Student: What is the target, and where does the binder sit on it?

Tutor: It is glutaredoxin, a small redox protein, here from Gammaproteobacteria. The site is mostly helical, with a hydrophobic patch beside a run of charged side chains. Every structure and binding effect we discuss is a computed prediction, not a measurement.

Student: The target sequence is: MSHVVLFGTRFCPFCTAARRLLTAKGIDYQDISIDNNAELRGKLIAKSGRNTVPQIWFGTQHIGGFDELRDLERQGTFDAVLQAGVESGETVSI

The starting antibody Fv is: VH: QVQLVQSGAEVKKPGASVKVSCKASGYSFILAYIHWVRQAPGQGLEWMGRITPFSGDTKYAPRLQDRVTMTRDTSTSTVYMELSSLRSEDTAVYYCARERLLEPYPLDVWGQGTTVTVSS VL: DVVMTQSPLSLPVTLGQPASISCKSSQSLLRRSGETDLNWFQQRPGQSPRRLIYKLSNRASGVPDRFSGSGSGTDFTLKISRVEAEDVGVYYCMQDKRYPFTFGQGTRLEIK

Co-folded model of the target and the binder:
């Protein structure tokens, strides 16, 4: 059911912050680890255009990292952007 | 000890710019946000914006976004706030304050304040 | 913007007596998680603001237990159970739910 995807690592404070935010909003999300996976990390960099974690998608819409996620909340646009990103029913594939 | 130490008082003429520094110590500089808040004489507090030291990303209050610029230097653990096109109503004490990435979140440590006086 | 409105703006209090400060927000500060993004700050004369309360009712480290925060989604109260001389200053409520962060106008507490 979840069309929200987070790519991250176990010991990343920004990943921890993003996970807490999504959980606090009651959002189911896929938590995909790139720990010890150089191939997946390479695909993530290619798809996101970023070399940092976390990287978050709402459906196929790239949101970015924790800063972008929290800014959506503090701008009051989170739910609208989430709805728009997941309306296709598709999930990011890398 | 966690500290935010700001640069000294400034006196400016209208139309000039001011750049205030805020040096952080006693914590991991990149694991928090730095906010700027100002207080005009005898007035309340006005949030100006914040910077993420890790990435350099910024968000500004809409009233100020065309005049304020925030930057950081991770090698010195210092953030800067620059306000341009100064007016007399910009006379205030300017504070930097920390928001931790993880709990508790907002404005837990404040700098000592920097007085900026804009006089014609 | 979320408007924060404090009352009273001036609060003379007798030493040892309770004090209560009201804050109202123009929008709900309650999150789906059940957390409330309402904070209280104290500014003593000539000093920087100091955080007293975060997330509605949590006392910051080093804040005496005579300070307490309470409220609902739009109506909030800071209470001081027994006012002491060092409590003189201005108290601000602040919301951090939405940018821009906004403060109440301040309540000046004085010993009469």
């Amino acid at each position: 059911m979840s069309h929200v995807v987070l790519f991250g690592t176990r010991f990343c404070p920004f990943c921890t912050a993003a996970r807490r935010l999504l959980t606090a909003k009651g959002i189911d999300y896929q938590d995909i680890s790139i720990d010890n996976n150089a191939e997946l990390r390479g695909k993530l960099i290619a798809k996101s255009g970023r070399n940092t974690v976390p990287q978050i998608w709402f459906g196929t819409q790239h949101i970015g990292g924790f800063d972008e996620l929290r800014d959506l909340e503090r701008q009051g646009t989170f739910d609208a952007v989430l709805q728009a990103g997941v309306e296709s029913g598709e999930t990011v594939s890398i | 000890q966690v500290q935010l130490v700001q640069s000294g008082a400034e006196v400016k003429k209208p139309g000039a710019s001011v750049k205030v520094s805020c040096k952080a110590s006693g914590y991991s500089f990149i694991l928090a946000y730095i906010h700027w808040v100002r207080q005009a004489p005898g007035q309340g507090l006005e949030w100006m914006g914040r910077i993420t030291p890790f990435s350099g990303d910024t968000k500004y209050a809409p009233r100020l976004q065309d005049r304020v610029t925030m930057t950081r230097d991770t090698s010195t653990s210092t953030v800067y706030m620059e306000l341009s096109s100064l007016r007399s109503e910009d006379t205030a004490v300017y504070y930097c304050a920390r928001e931790r990435l993880l709990e508790p979140y907002p404005l837990d440590v404040w700098g000592q304040g920097t007085t900026v006086t804009v006089s014609s | 913007d979320v408007v924060m409105t404090q009352s009273p703006l001036s609060l003379p209090v007798t030493l040892g007596q309770p004090a209560s400060i009201s804050c109202k927000s123009s929008q709900s500060l309650l999150r789906r998680s059940g957390e409330t993004d309402l904070n209280w700050f104290q500014q003593r004369p000539g000093q920087s603001p100091r955080r007293l309360i975060y997330k509605l009712s949590n006392r910051a480290s080093g804040v005496p237990d005579r300070f307490s925060g309470s409220g609902s989604g739009t109506d909030f109260t800071l209470k001081i159970s027994r006012v002491e001389a060092e409590d003189v200053g201005v108290y601000y409520c602040m919301q951090d739910k939405r940018y821009p962060f906004t403060f109440g106008q301040g309540t000046r507490l004085e010993i009469k």

Numbering is sequential along each chain, and residues without a chain label are the target's. The first step swaps heavy-chain R50→N and light-chain R98→S. The former arginine forms a salt bridge with D71; the latter hydrogen-bonds to the E73 backbone and rests against G76. Summarise the consequence for binding.

Tutor: Greatly reduced binding is predicted. The variant has no reliable placement on the target. Losing both arginines' polar contacts probably matters, but their shares cannot be separated. The start remains the current lead.

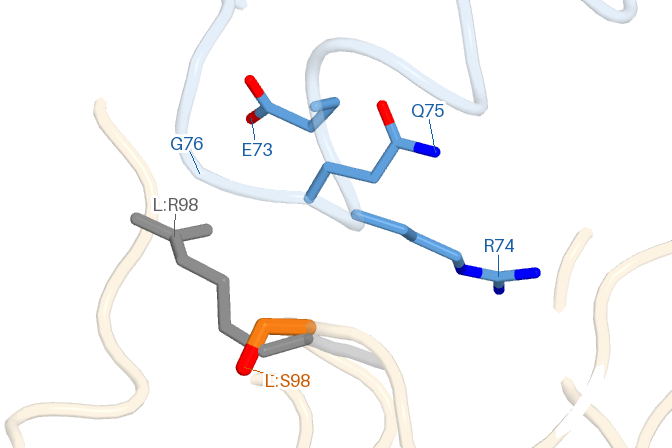
Light-chain R98→S laid onto the earlier pose, with the old side chain gray, the new one orange, and target E73, R74, Q75 and G76 blue. These views use one predicted model apiece and draw its polar contacts as dashes; a bond that most other predictions lack is treated as absent in the text.

Student: Heavy-chain L101 touches P13, F14, A17 and F66, while light-chain S33 touches A24 and shares a backbone hydrogen bond with it. Gain, loss or no change from heavy-chain L101→I with light-chain S33→D?

Tutor: A predicted gain, and both swaps carry forward. Isoleucine keeps P13, F14 and F66; aspartate meets A24 without the hydrogen bond. Isoleucine's shape may suit the hydrophobic patch, though the contacts offer no clear explanation and either swap could be responsible.

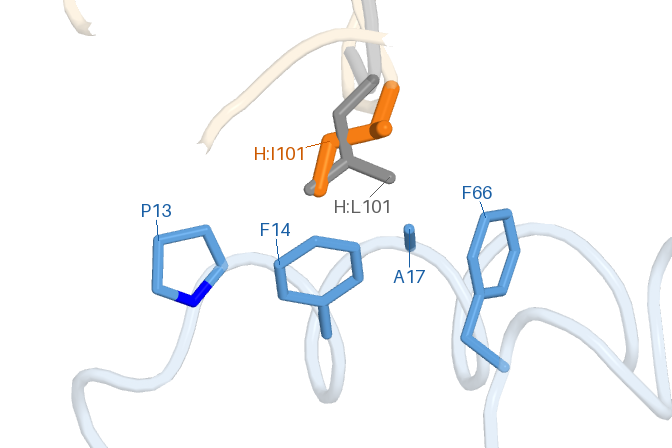
Heavy-chain L101→I beside target P13, F14, A17 and F66.

Student: With that isoleucine on the patch and that aspartate on A24, what would you expect from heavy-chain I101→Y and light-chain D33→S?

Tutor: Probably weaker binding, so neither stays. Tyrosine reaches F14 and F66 but misses P13, while serine still touches A24. The ring may fit poorly, or removing the aspartate may cost something.

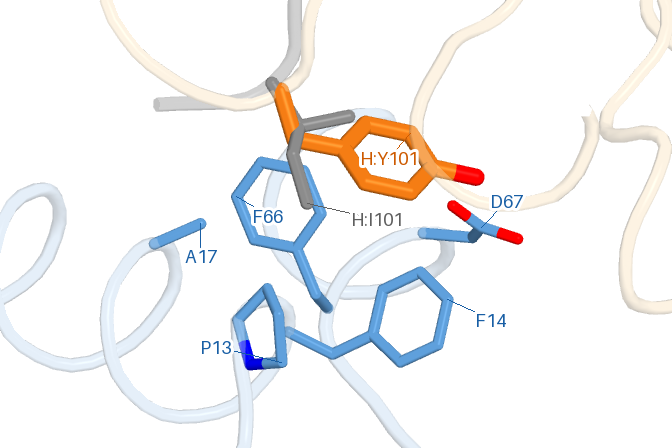
Heavy-chain I101→Y near target P13, F14 and F66.

Student: Summarise the effect of light-chain D33→F alone, replacing the aspartate against A24.

Tutor: Reduced binding is predicted, and aspartate stays. Phenylalanine touches G26 as well as A24, so the contacts do not explain the loss. A large aromatic ring may simply suit this helix end poorly.

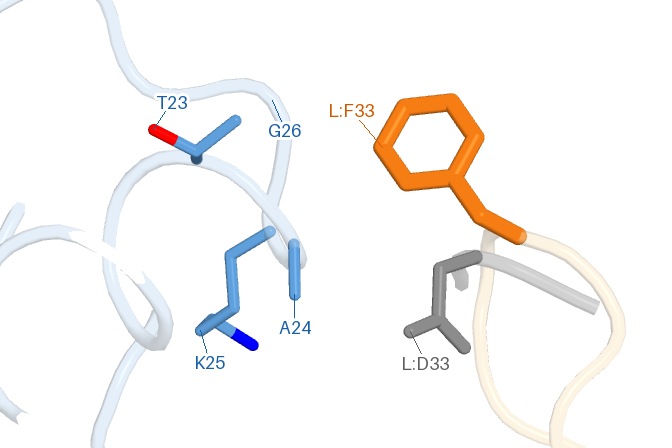
Light-chain D33→F alongside target T23, A24, K25 and G26.

Student: Heavy-chain I101 covers P13, F14 and F66. Heavy-chain L102 touches P13, T16 and A17, with a backbone hydrogen bond to R20. Gain, loss or no change from heavy-chain I101→N and L102→V?

Tutor: A large computed loss; both are dropped. Asparagine keeps only F14, and valine meets P13 and F14. Heavy-chain L31 also loses P13, and heavy-chain T52 loses D67. A polar amide beside a shortened side chain probably covers the hydrophobic surface badly.

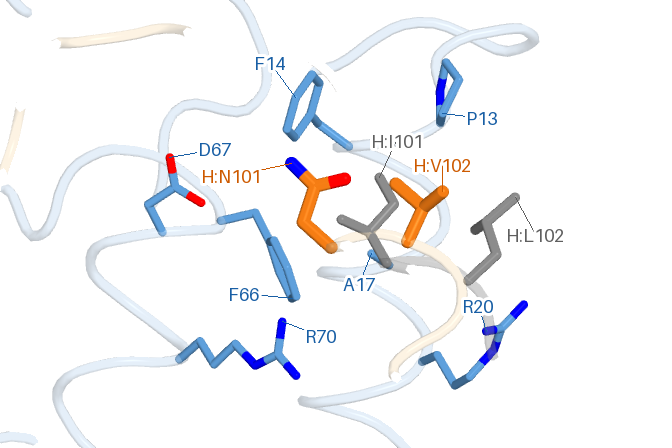
Heavy-chain I101→N and L102→V with target P13, F14, A17, R20 and F66.

Student: In CDR-H2, heavy-chain T52 lies against D67 and hydrogen-bonds to it. What would you expect heavy-chain T52→H to do?

Tutor: Probably weaken binding greatly, so threonine stays. No dependable pose emerges. The histidine ring may be too bulky for a spot where a small hydroxyl side chain meets the carboxylate.

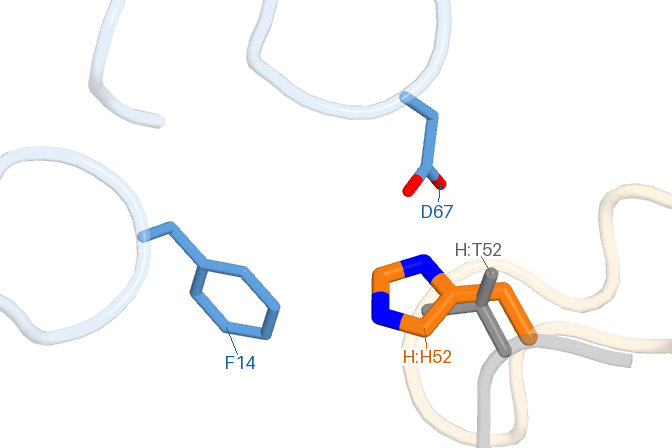
Heavy-chain T52→H near target F14 and D67.

Student: Heavy-chain Y33 also hydrogen-bonds to D67, and it touches R70. Summarise the consequence of changing both D67 partners, with heavy-chain Y33→T and T52→N.

Tutor: Sharply reduced binding is predicted, and the current lead stands. The binding geometry is uncertain. Threonine probably lacks tyrosine's reach, and asparagine may not reproduce the neighbouring hydroxyl's bond.

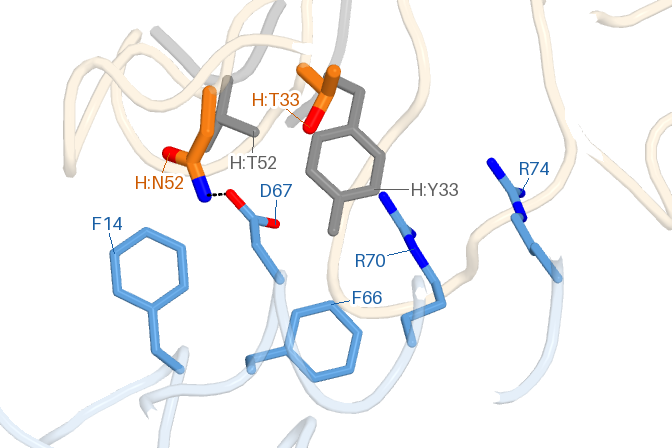
Heavy-chain Y33→T and T52→N around target F14, F66, D67 and R70.

Student: Heavy-chain D57 sits near the like charges of D67 and D71. Light-chain Y99 lies against R74, their backbones hydrogen-bonded. Gain, loss or no change from heavy-chain D57→Y with light-chain Y99→R?

Tutor: A large predicted loss, so neither is kept. There is no trustworthy pose to inspect. The new arginine might repel R74, or the new tyrosine might crowd the helix.

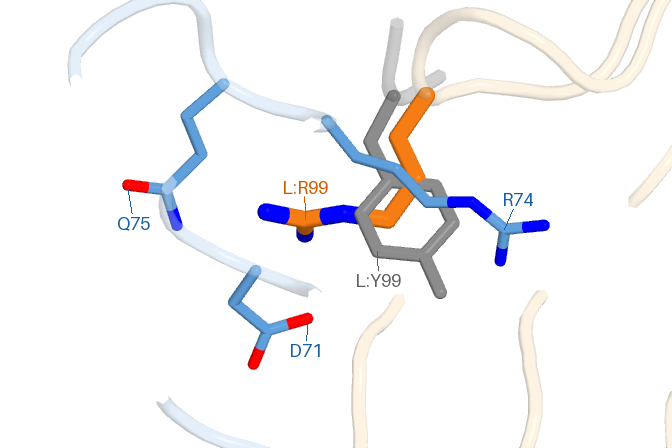
Light-chain Y99→R beside target D71, R74 and Q75.

Student: What would you expect from heavy-chain T52→S and light-chain D33→I, replacing the threonine bonded to D67 and the aspartate touching A24?

Tutor: Probably stronger binding, and this becomes the current lead. Serine keeps the D67 hydrogen bond, while isoleucine only grazes T23 and A24. Heavy-chain Y33 now rests against D67, and heavy-chain D57 is no longer close to that acid. The smaller serine may let D67 settle better, but neither swap is isolated.

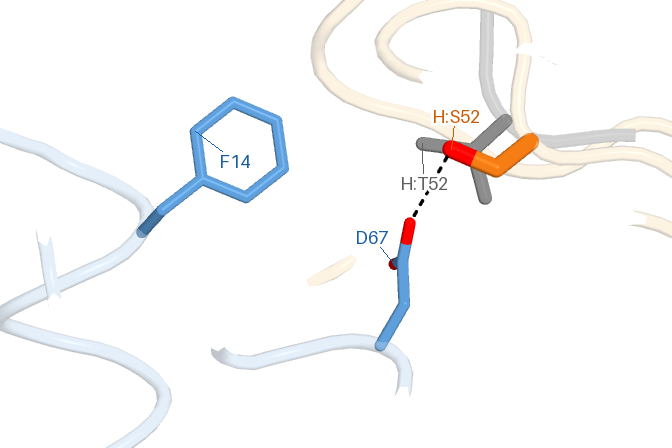
Heavy-chain T52→S with target F14 and D67.

Student: Heavy-chain I30 just brushes F14, and light-chain F101 lies against R74. Summarise the effect of heavy-chain I30→M with light-chain F101→V.

Tutor: Reduced binding is predicted; both are set aside. Methionine still only brushes F14, and valine makes no lasting target contact. Light-chain R98 gains a salt bridge with E73, but losing the aromatic face against R74 plausibly outweighs it.

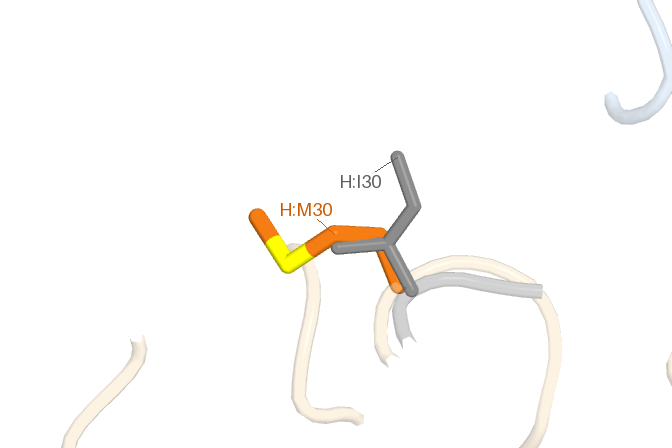
Heavy-chain I30→M, with no target residue close enough to draw.

Student: Gain, loss or no change from heavy-chain I101→L alone, where isoleucine contacts P13, F14 and F66?

Tutor: A large modelled loss, so isoleucine stays. Leucine holds F14 and F66 but loses P13. The two are isomers, so shape is the likely cause: isoleucine branches nearer the backbone. This suggests it contributes to the gain in the second step, although leucine does reach P13 in the starting design.

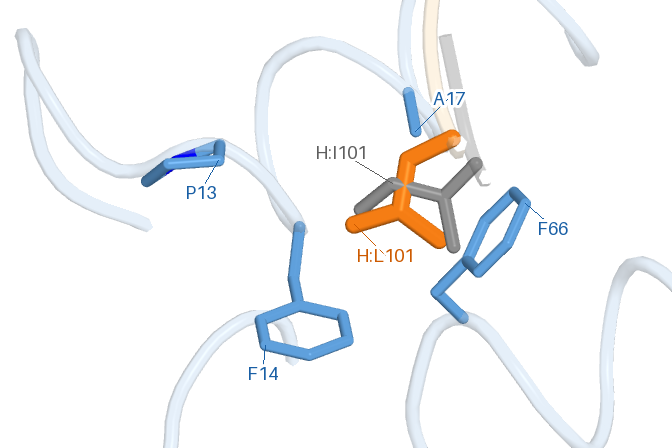
Heavy-chain I101→L among target P13, F14, A17 and F66.

Student: Heavy-chain S52 hydrogen-bonds to D67. What, if anything, should heavy-chain S52→H do to binding?

Tutor: Probably weaken it severely, and serine is retained. As when histidine replaces threonine, the complex has no convincing arrangement, which again suggests limited room.

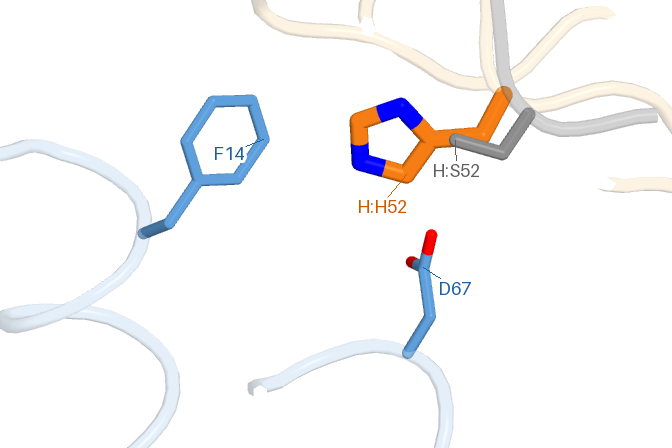
Heavy-chain S52→H next to target F14 and D67.

Student: Summarise the consequence of heavy-chain S52→R, replacing that same hydrogen-bond partner of D67.

Tutor: Greatly reduced binding is predicted, so the swap is dropped. Arginine forms a salt bridge with D67 and presses against it and F14. However, heavy-chain Y33 loses its packing with D67, and heavy-chain S55 loses its hydrogen bond there. The complementary charge apparently cannot repay the disturbance to its neighbours.

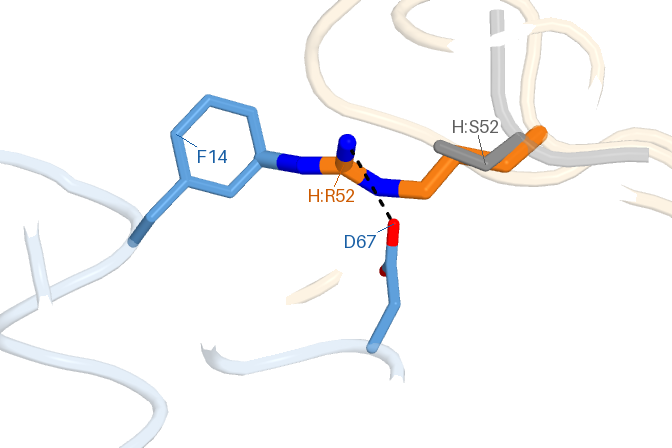
Heavy-chain S52→R beside target F14 and D67.

Student: Heavy-chain L102 now touches T16, A17 and R20, and heavy-chain S52 still bonds to D67. Gain, loss or no change from heavy-chain S52→Y with L102→S?

Tutor: A large predicted loss; the current lead holds. Tyrosine meets F14 and D67 without the hydrogen bond, and the new serine scarcely reaches R20. Heavy-chain Y33 shifts its packing from D67 to F66 and R70, and heavy-chain S55 loses its D67 bond, although heavy-chain R50 gains a salt bridge there. Crowding and lost hydrophobic cover may both contribute.

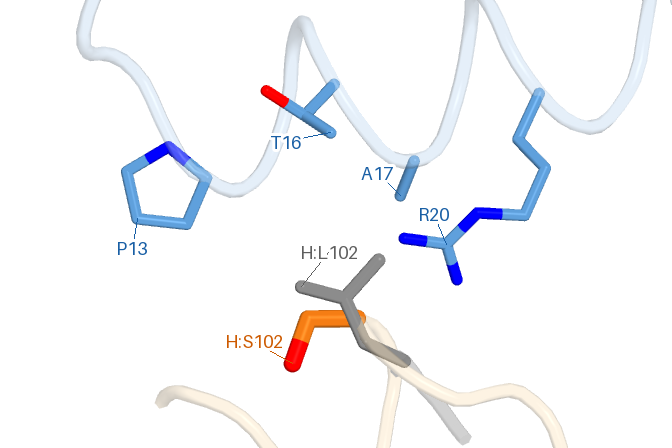
Heavy-chain L102→S near target P13, T16, A17 and R20.

Student: What would you expect from heavy-chain L102→I with light-chain E35→D? The leucine covers T16, A17 and R20; the glutamate has no consistent target contact.

Tutor: Probably weaker binding, so neither carries forward. Isoleucine touches P13 and T16, giving up A17 and R20, and aspartate finds no steady partner either. The branching that suits the preceding position may fit less well here, though the light-chain swap could also matter.

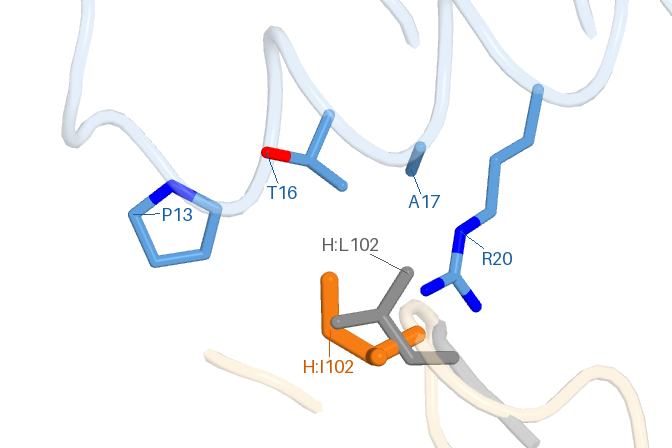
Heavy-chain L102→I alongside target P13, T16, A17 and R20.

Student: Heavy-chain D57 remains close to D71. Summarise the effect of heavy-chain D57→S.

Tutor: Enhanced binding is predicted, making this the current lead. Serine lightly brushes D67. Heavy-chain K59 trades its D71 salt bridge for a hydrogen bond to Q75, and light-chain R32 gains one to the K25 backbone. Relief of charge repulsion is the likely reason. The earlier tyrosine also removes this charge, but comes with bulk and a second swap.

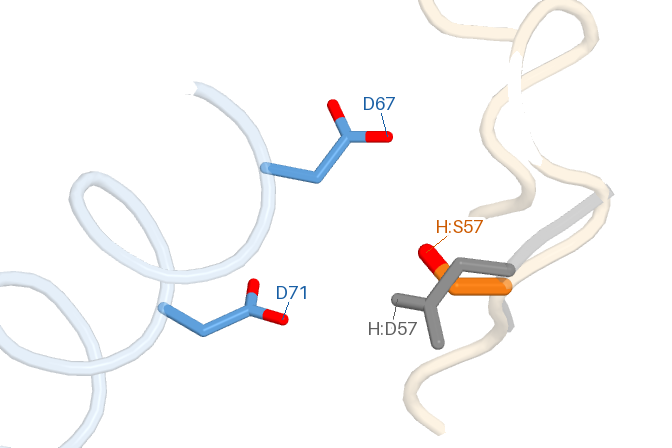
Heavy-chain D57→S with target D67 and D71.

Student: Heavy-chain F54 rests on F14 and the target's own T52, while heavy-chain L102 touches T16 and A17. Gain, loss or no change from heavy-chain F54→L and L102→M?

Tutor: A computed loss, and neither is kept. The new leucine retains F14 but misses target T52, while methionine adds R20 to T16 and A17. Losing the broad aromatic surface may cost more than methionine's reach returns.

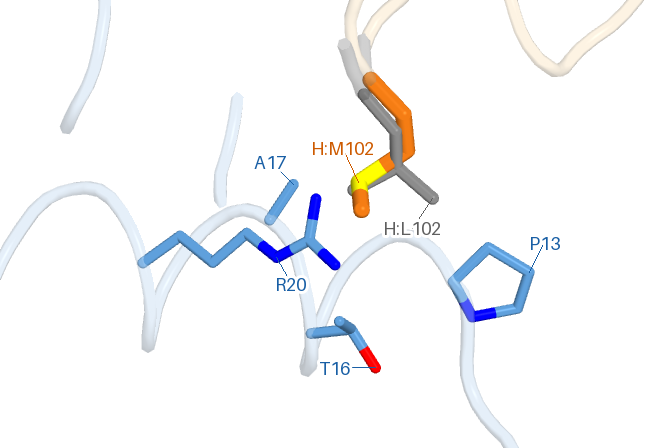
Heavy-chain L102→M beside target P13, T16, A17 and R20.

Student: Heavy-chain Y33 touches and hydrogen-bonds to D67, and heavy-chain F54 spans target F14 and T52. What would you expect from heavy-chain Y33→F with F54→I?

Tutor: Probably much weaker binding, so both are dropped. Phenylalanine touches F66 and D67 but has no hydroxyl for the bond, and isoleucine keeps only F14. Light-chain Y99 picks up D71, while light-chain R32 loses its K25 bond. The missing hydroxyl and missing ring are both plausible causes.

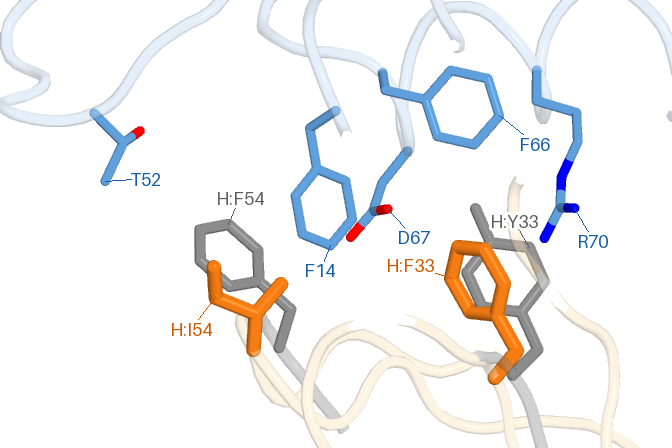
Heavy-chain Y33→F and F54→I among target F14, T52, F66 and D67.

Student: Which design comes out best overall?

Tutor: The one with heavy-chain T52→S, D57→S and L101→I, plus light-chain S33→I. It is predicted to bind far better than the start, and its interface is modelled with confidence.

Its sequence is: VH: QVQLVQSGAEVKKPGASVKVSCKASGYSFILAYIHWVRQAPGQGLEWMGRISPFSGSTKYAPRLQDRVTMTRDTSTSTVYMELSSLRSEDTAVYYCARERILEPYPLDVWGQGTTVTVSS VL: DVVMTQSPLSLPVTLGQPASISCKSSQSLLRRIGETDLNWFQQRPGQSPRRLIYKLSNRASGVPDRFSGSGSGTDFTLKISRVEAEDVGVYYCMQDKRYPFTFGQGTRLEIK

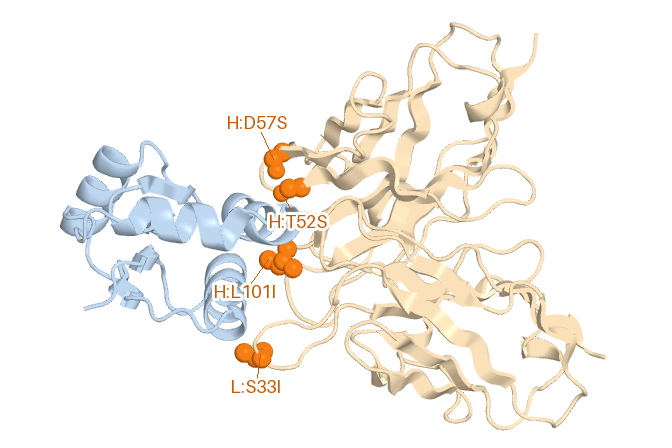
The whole final complex, with the target pale blue, the binder pale orange, and side chains that differ from the start as orange spheres.

Student: What does this target want from a binder?

Tutor: The predictions favor closely fitted hydrophobic side chains over P13, F14, A17 and F66, most clearly isoleucine at heavy-chain 101. Paired swaps also support leucine at heavy-chain 102 and phenylalanine at heavy-chain 54.

Around D67 they favor hydroxyl groups, from heavy-chain Y33, S52 and S55, with a small neutral residue at heavy-chain 57 and heavy-chain R50 pairing with D71. R74 is held by two acids, heavy-chain E99 and light-chain D96, and two rings, light-chain Y99 and F101, though none of those four is varied alone.

They disfavor bulk at heavy-chain 52 even with a complementary charge, negative charge at heavy-chain 57, and phenylalanine at light-chain 33. Less directly, they argue against putting polar side chains on the hydrophobic patch or stripping away the partners of D67 and R74.